The starting design was a 93-residue helical minibinder that lay against its target, a DUF4327 domain-containing protein from Gloeothece, mainly through its second and third helices.

Target sequence: MTNQVAHPMVKFQRKVTTLVESKVIKSSDSIWKLALLYGDEWSFWKKELLDFGFTMQDPVQEVLLVEAWDEE

Starting binder: HHRRIYRRIRRIFRRARSNEIRLRFEMEVAKDILRMAFSTRSLRTKRHLLRVAEDMLEEVEAMPPSPEAERVIRLLRFIIRIIRFMIRILESQ

Here is the predicted structure of the unmutated complex.
């Protein structure tokens, strides 16, 4: 119980949620739109998204719909 | 516990369904890259936008050939040339 570490993508997902809610991006935009907003750190988040099974052409909405990043 | 596998299968099916719609998204992003490259004074930001455009081009070139993909490829090549030119000008100052 005390050894659980939050998946780093939880923070990423919260940031994306904020961007959509504040209307910086639309949920219908492609994930490539996030690349434009992130700068040098994007390579890390891109790799995590690809590892999870996304493509960059997928809509941002698909990121918002993920309920658990580390389920087994 | 099939939840992750099910979501991956759904994503794969959805991705394969409509390359035309995906390429419309790519066209939108390509136009945004050019607009942002013109509006920023930051050399670092222009270099980042160039890297994104180059990555997008590589991924679209790996898609099945189509008139839509060819249009996106031509636009991305044009944008890359423009951003490289802007960077060269800034580096010469």
């Amino acid at each position: 119980m005390t050894n659980q570490v939050a998946h780093p993508m939880v923070k990423f997902q919260r940031k994306v949620t904020t961007l959509v809610e504040s209307k910086v991006i639309k949920s219908s935009d492609s994930i490539w739109k996030l690349a434009l907003l992130y700068g040098d750190e994007w390579s890390f988040w891109k790799k995590e998204l690809l590892d999870f099974g996304f493509t960059m052409q997928d809509p941002v909405q698909e990121v918002l719909l993920v309920e658990a990043w580390d389920e087994e | 516990h099939h939840r992750r596998i099910y979501r991956r299968i759904r994503r794969i099916f959805r991705r394969a369904r409509s390359n035309e719609i995906r390429l419309r998204f790519e066209m939108e992003v390509a136009k945004d890259i050019l607009r942002m490259a013109f509006s920023t004074r930051s050399l670092r930001t222009k270099r980042h936008l160039l890297r994104v455009a180059e990555d997008m081009l590589e991924e679209v070139e790996a898609m099945p050939p189509s008139p839509e993909a060819e249009r996106v490829i031509r636009l991305l090549r044009f944008i890359i040339r423009i951003i490289r030119f802007m960077i060269r000008i800034l580096e010469s100052q």

All structures and binding effects described here were inferred by computation, not observed. The binder's V29, I33, M36, V52 and M56 covered a helical patch of the target formed by W32, A35 and L36. Around it, binder R22, D32, R44 and D55 formed salt bridges with target D58, K33, D40 and K46, respectively. Each trial altered the best design so far, called the parent.

Trial 1 combined R3→Q, R51→Y and D55→E. These binder residues had paired with the target's E71, D40 and K46, respectively, and D55 also lay against target W32. The set was computed to be strongly unfavorable and was dropped. No reliable pose emerged. Losing the arginines' salt bridges may have mattered, but no single change could be blamed.

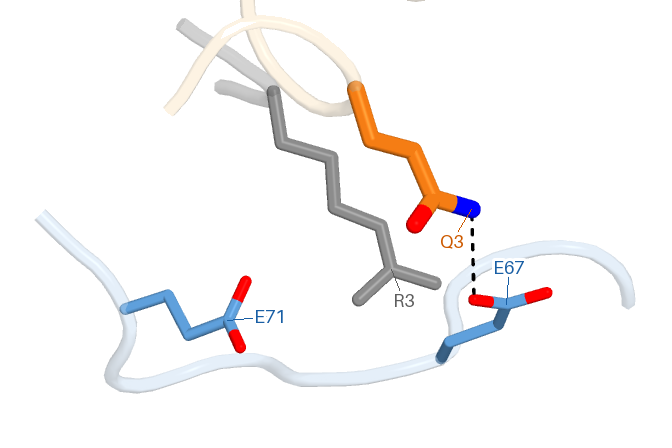
R3→Q near target E67 and E71, with the old side chain gray, the new one orange and target residues blue. Dashes in these pictures mark polar contacts in a single prediction; the text follows the consensus of the predictions, so the two can differ.

Trial 2 made the change V29→W in helix 2, where valine rested on the target's W32 and L36. This was computed to be very unfavorable, and the binder could not be placed with confidence. The large indole ring probably did not fit the valine's space.

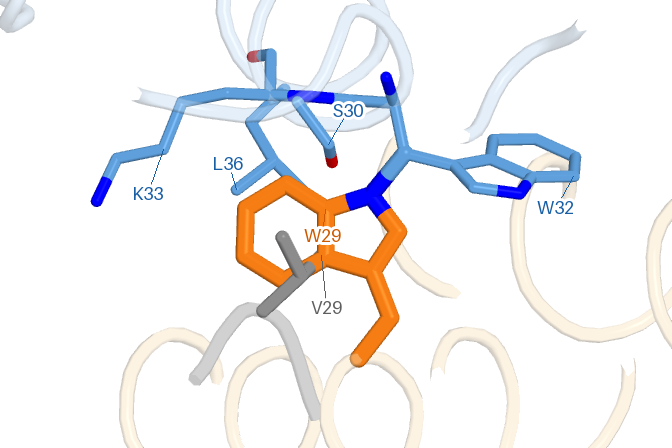
V29→W beside target S30, W32, K33 and L36.

Trial 3 tested R15→E at a binder loop position with no steady target contact. The charge reversal was computed to be neutral and was not kept. Glutamate found no partner either, which likely explained the indifference.

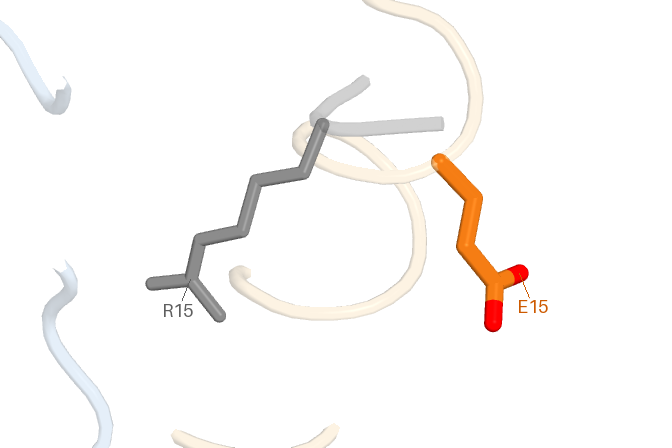
R15→E, with no target residue close enough to draw.

In trial 4, D55→F replaced the helix 3 aspartate that touched target W32 and paired with K46. The result was computed to be strongly unfavorable, with no dependable pose. Phenylalanine cannot form a salt bridge, and its bulk may also have crowded the tryptophan.

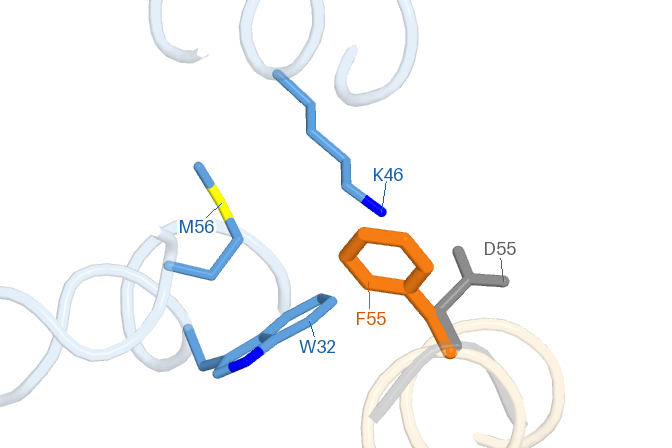
D55→F near target W32, K46 and M56.

Trial 5 introduced R7→H in helix 1, where arginine only grazed the target's F52. Computed to be favorable, this variant became the parent. Histidine also just brushed F52. Elsewhere, binder E59 gained packing on target Q57, while binder F25 left target S30 and binder R51 lost its bridge to target D40. These contacts did not clearly explain the gain.

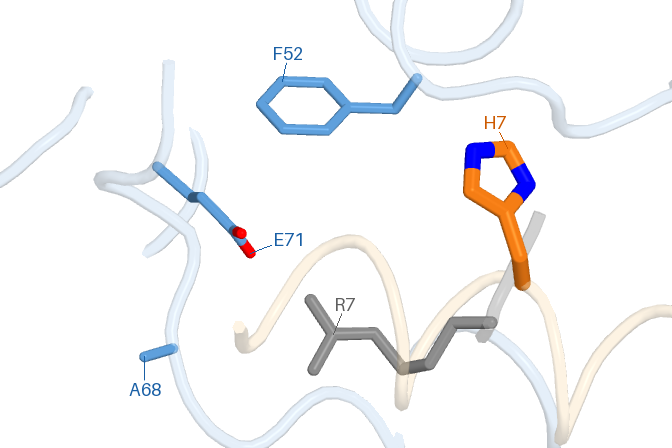
R7→H near target F52, A68 and E71.

Trial 6 tried E26→L in helix 2. The glutamate had hydrogen-bonded to the target's W32 and lain against both W32 and Q57. The change was computed to make little difference, so the parent stayed. Leucine kept the packing without the hydrogen bond, suggesting that this bond was dispensable.

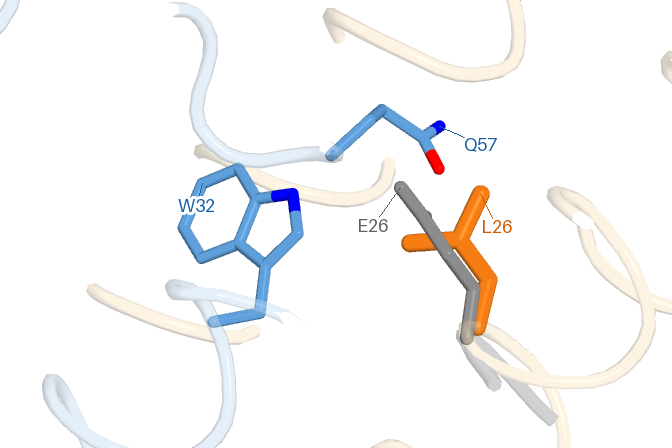
E26→L beside target W32 and Q57.

In trial 7, M56→F altered a helix 3 residue resting on target W32. The substitution was computed to be highly unfavorable and yielded no trustworthy pose. Flexible methionine can mold itself to a tryptophan, whereas a rigid ring perhaps could not.

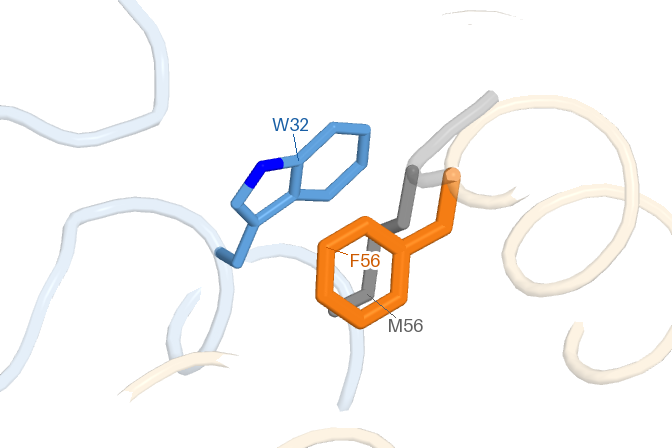
M56→F next to target W32.

Trial 8 brought together R8→A, R17→Y and F25→L. Binder R8 had no steady contact, loop residue R17 hydrogen-bonded to the target's S28 backbone and touched P59, and F25 lay on S28. The combination was computed to be strongly favorable, and all three were carried forward. A8 remained free of the target, Y17 rested on P59, and L25 skimmed S28 and S30. Aromatic rings pack well on proline, making Y17 a plausible contributor, but its share was not isolated.

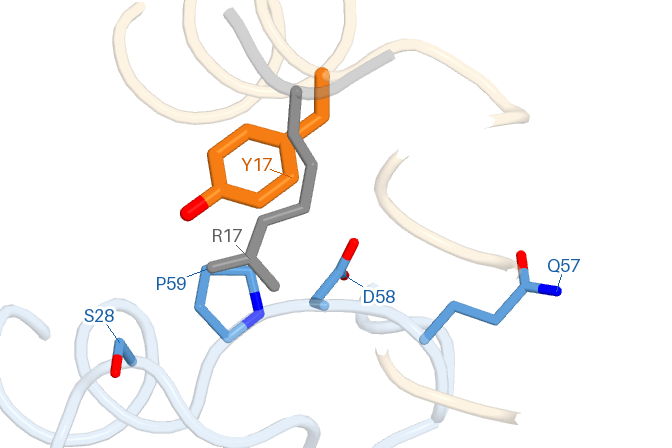
R17→Y near target S28, Q57, D58 and P59.

Trial 9 paired R44→E with D55→A in helix 3. R44 had bridged to the target's D40, while D55 bridged to K46 and touched W32. Together they were computed to be very unfavorable and were discarded. E44 now set a negative charge near D40, and A55 still touched W32 but could not pair with K46. Either disruption could have been responsible.

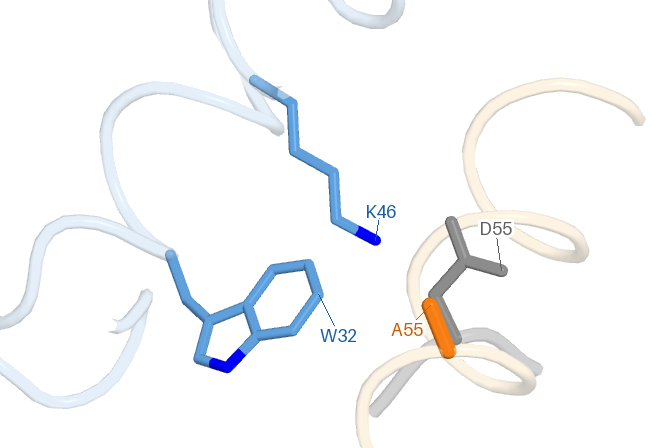
D55→A beside target W32 and K46.

Trial 10 made the change E26→D, shortening a side chain that packed against and hydrogen-bonded to target W32 and Q57. This was computed to be favorable and was adopted. Aspartate kept its bond and packing with Q57 but no longer reached W32. Binder E59 also lost its hydrogen bond to W32 and its packing on Q57, and binder R3 left target F52. A shorter side chain may have fitted more comfortably, though lost contacts alone did not explain the benefit.

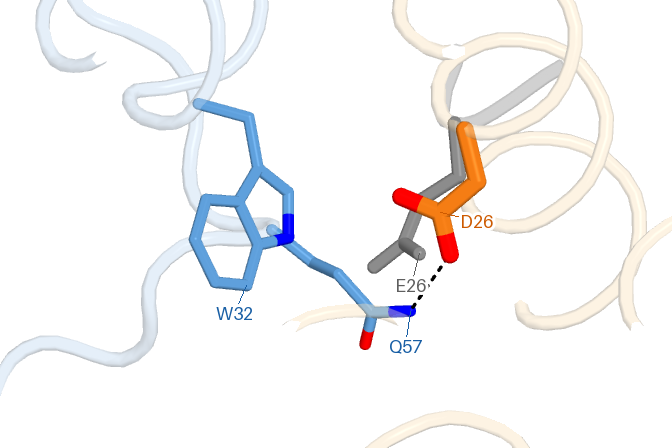
E26→D beside target W32 and Q57.

In trial 11, V52→I enlarged a helix 3 residue sitting on the target's W32 and A35. The effect was computed to be negligible, and the parent stood. Isoleucine touched the same residues, so the extra carbon was apparently tolerated but added little. Binder H7 also settled onto target F52.

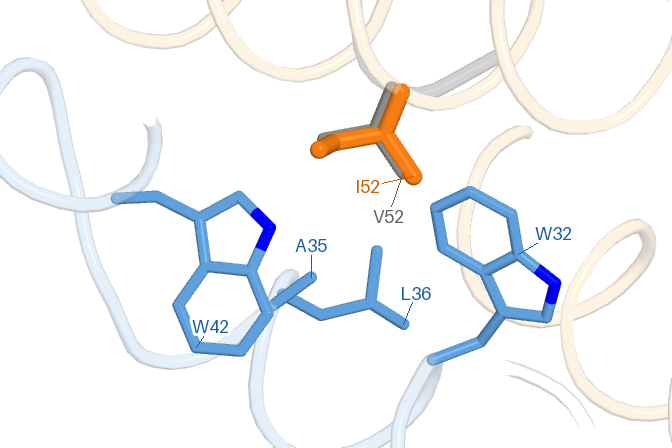
V52→I among target W32, A35, L36 and W42.

Trial 12 combined R10→E, at a helix 1 position without steady contact, with V52→I, at the valine on target W32 and A35. The pair was computed to be favorable and entered the parent. I52 now lay on W32 and L36, while E10 had no steady partner. Binder R4 gained a salt bridge with target E48, and binder R11 and R15 hydrogen-bonded to the backbone of target F52 and G53, respectively. Since V52→I alone had been neutral, R10→E seemed to make the difference, perhaps by easing repulsion within the arginine-rich helix.

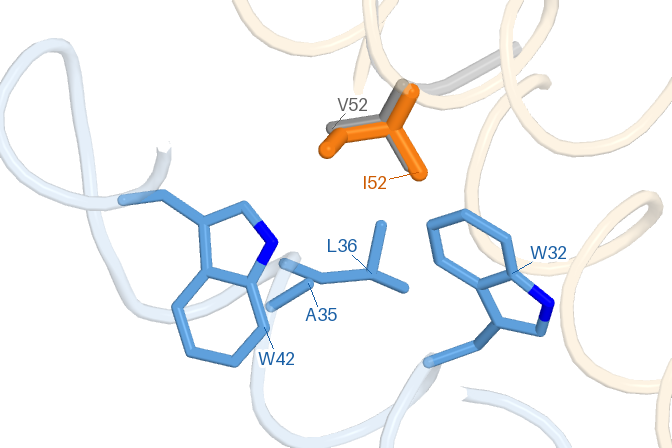
V52→I, here made alongside R10→E, near target W32, A35, L36 and W42.

Trial 13 tested R22→E in helix 2, where arginine leaned on the target's Q57 and paired with D58. The reversal was computed to be strongly unfavorable. E22 still touched Q57, but the salt bridge was gone. Binder R14 picked up D58, while the bonds gained in trial 12 were lost. The acidic target loop appeared to need a positive partner at position 22.

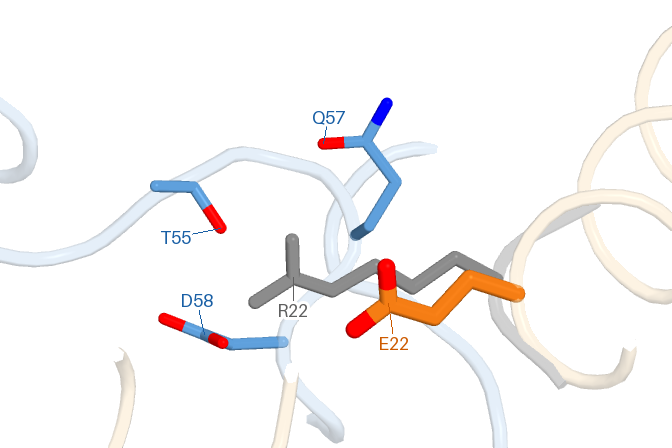
R22→E near target T55, Q57 and D58.

Trial 14 joined Y17→R with V29→L. The tyrosine had rested on target P59 and hydrogen-bonded to the S28 backbone, and the valine touched target W32, K33 and L36. The outcome was computed to be very unfavorable, and no convincing pose was found. Losing the ring on proline, crowding position 29, or both could have been the cause.

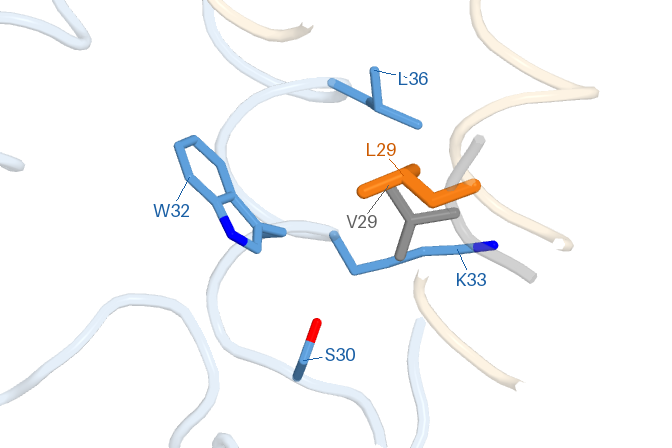
V29→L beside target S30, W32, K33 and L36.

In trial 15, V29→T put a hydroxyl on the side chain facing the target's W32, K33 and L36. It was computed to be about neutral and was not retained. Threonine stayed on W32 and L36. It shares valine's small, branched shape, so size seemed to matter more here than strict hydrophobicity.

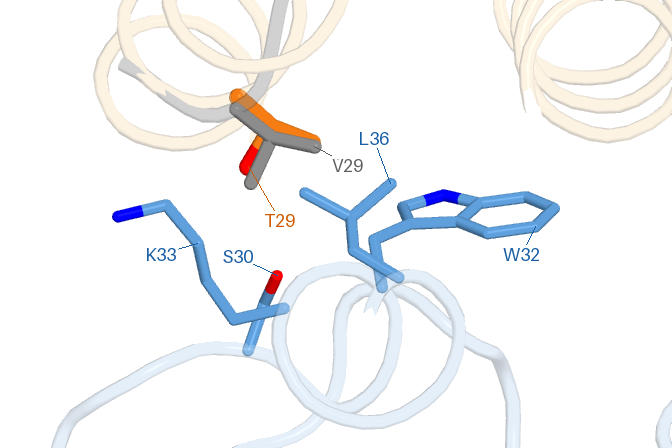
V29→T beside target S30, W32, K33 and L36.

Trial 16 returned to R15→E. In this parent, the arginine hydrogen-bonded to the target's G53 backbone and paired with D58. The change was computed to be unfavorable and was rejected. Glutamate made no steady contact, the pose shifted, and binder R4 and R11 lost their bonds to target E48 and F52. The contrast with trial 3 suggested that a change's cost depends on what the residue does in the current parent.

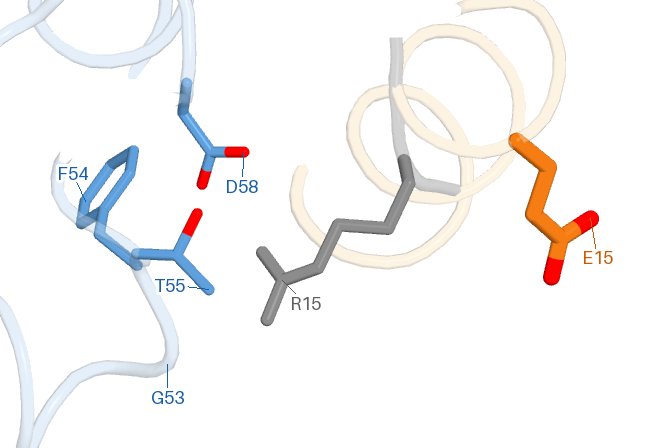
R15→E near target G53, F54, T55 and D58.

Trial 17 combined R11→I and I33→E. Binder R11 had hydrogen-bonded to the target's F52 backbone and lain along G53 and F54, while binder I33 covered target L36. This pair was computed to be strongly unfavorable. I11 retained only the F54 contact, E33 placed a charge against L36, and binder R4 lost target E48. Both the missing hydrogen bond and the charge on a nonpolar surface were plausible costs.

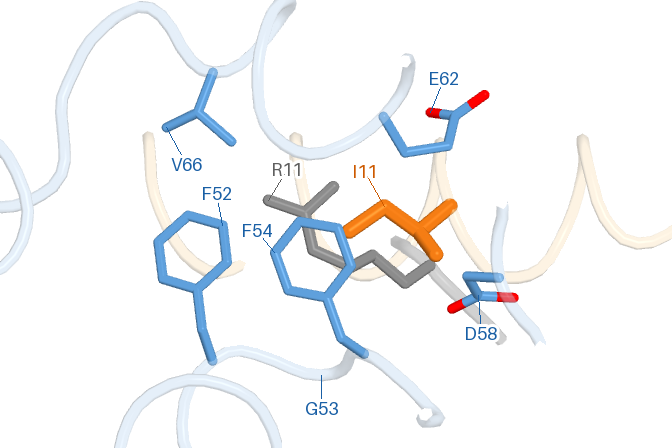
R11→I near target F52, G53, F54, D58, E62 and V66.

The best design was the one from trial 12, carrying R7→H, R8→A, R10→E, R17→Y, F25→L, E26→D and V52→I. It was computed to be far more favorable than the start, with a confidently predicted interface.

Final binder: HHRRIYHAIERIFRRAYSNEIRLRLDMEVAKDILRMAFSTRSLRTKRHLLRIAEDMLEEVEAMPPSPEAERVIRLLRFIIRIIRFMIRILESQ

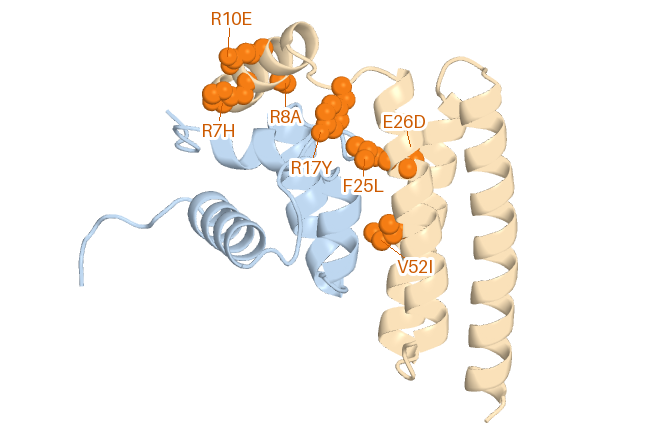
The final complex, with the target pale blue, the binder pale orange and the changed side chains as orange spheres.

The predictions favored a snug, largely nonpolar cover for the target's W32 and L36: a small branched residue at binder position 29, valine or isoleucine at 52, methionine at 56 and, less certainly, isoleucine at 33. Around that core, they favored arginines at binder positions 15 and 22 for target D58, aspartate at 26 for Q57, and aspartate at 55 for K46. Support for binder R44 at target D40, R11 along the F52 backbone and Y17 on P59 came only from combined changes. Away from direct contact, glutamate at binder position 10 appeared helpful. The things to avoid were aromatic rings at binder positions 29, 55 and 56, and negative charges in place of arginines that engage the target's acidic residues.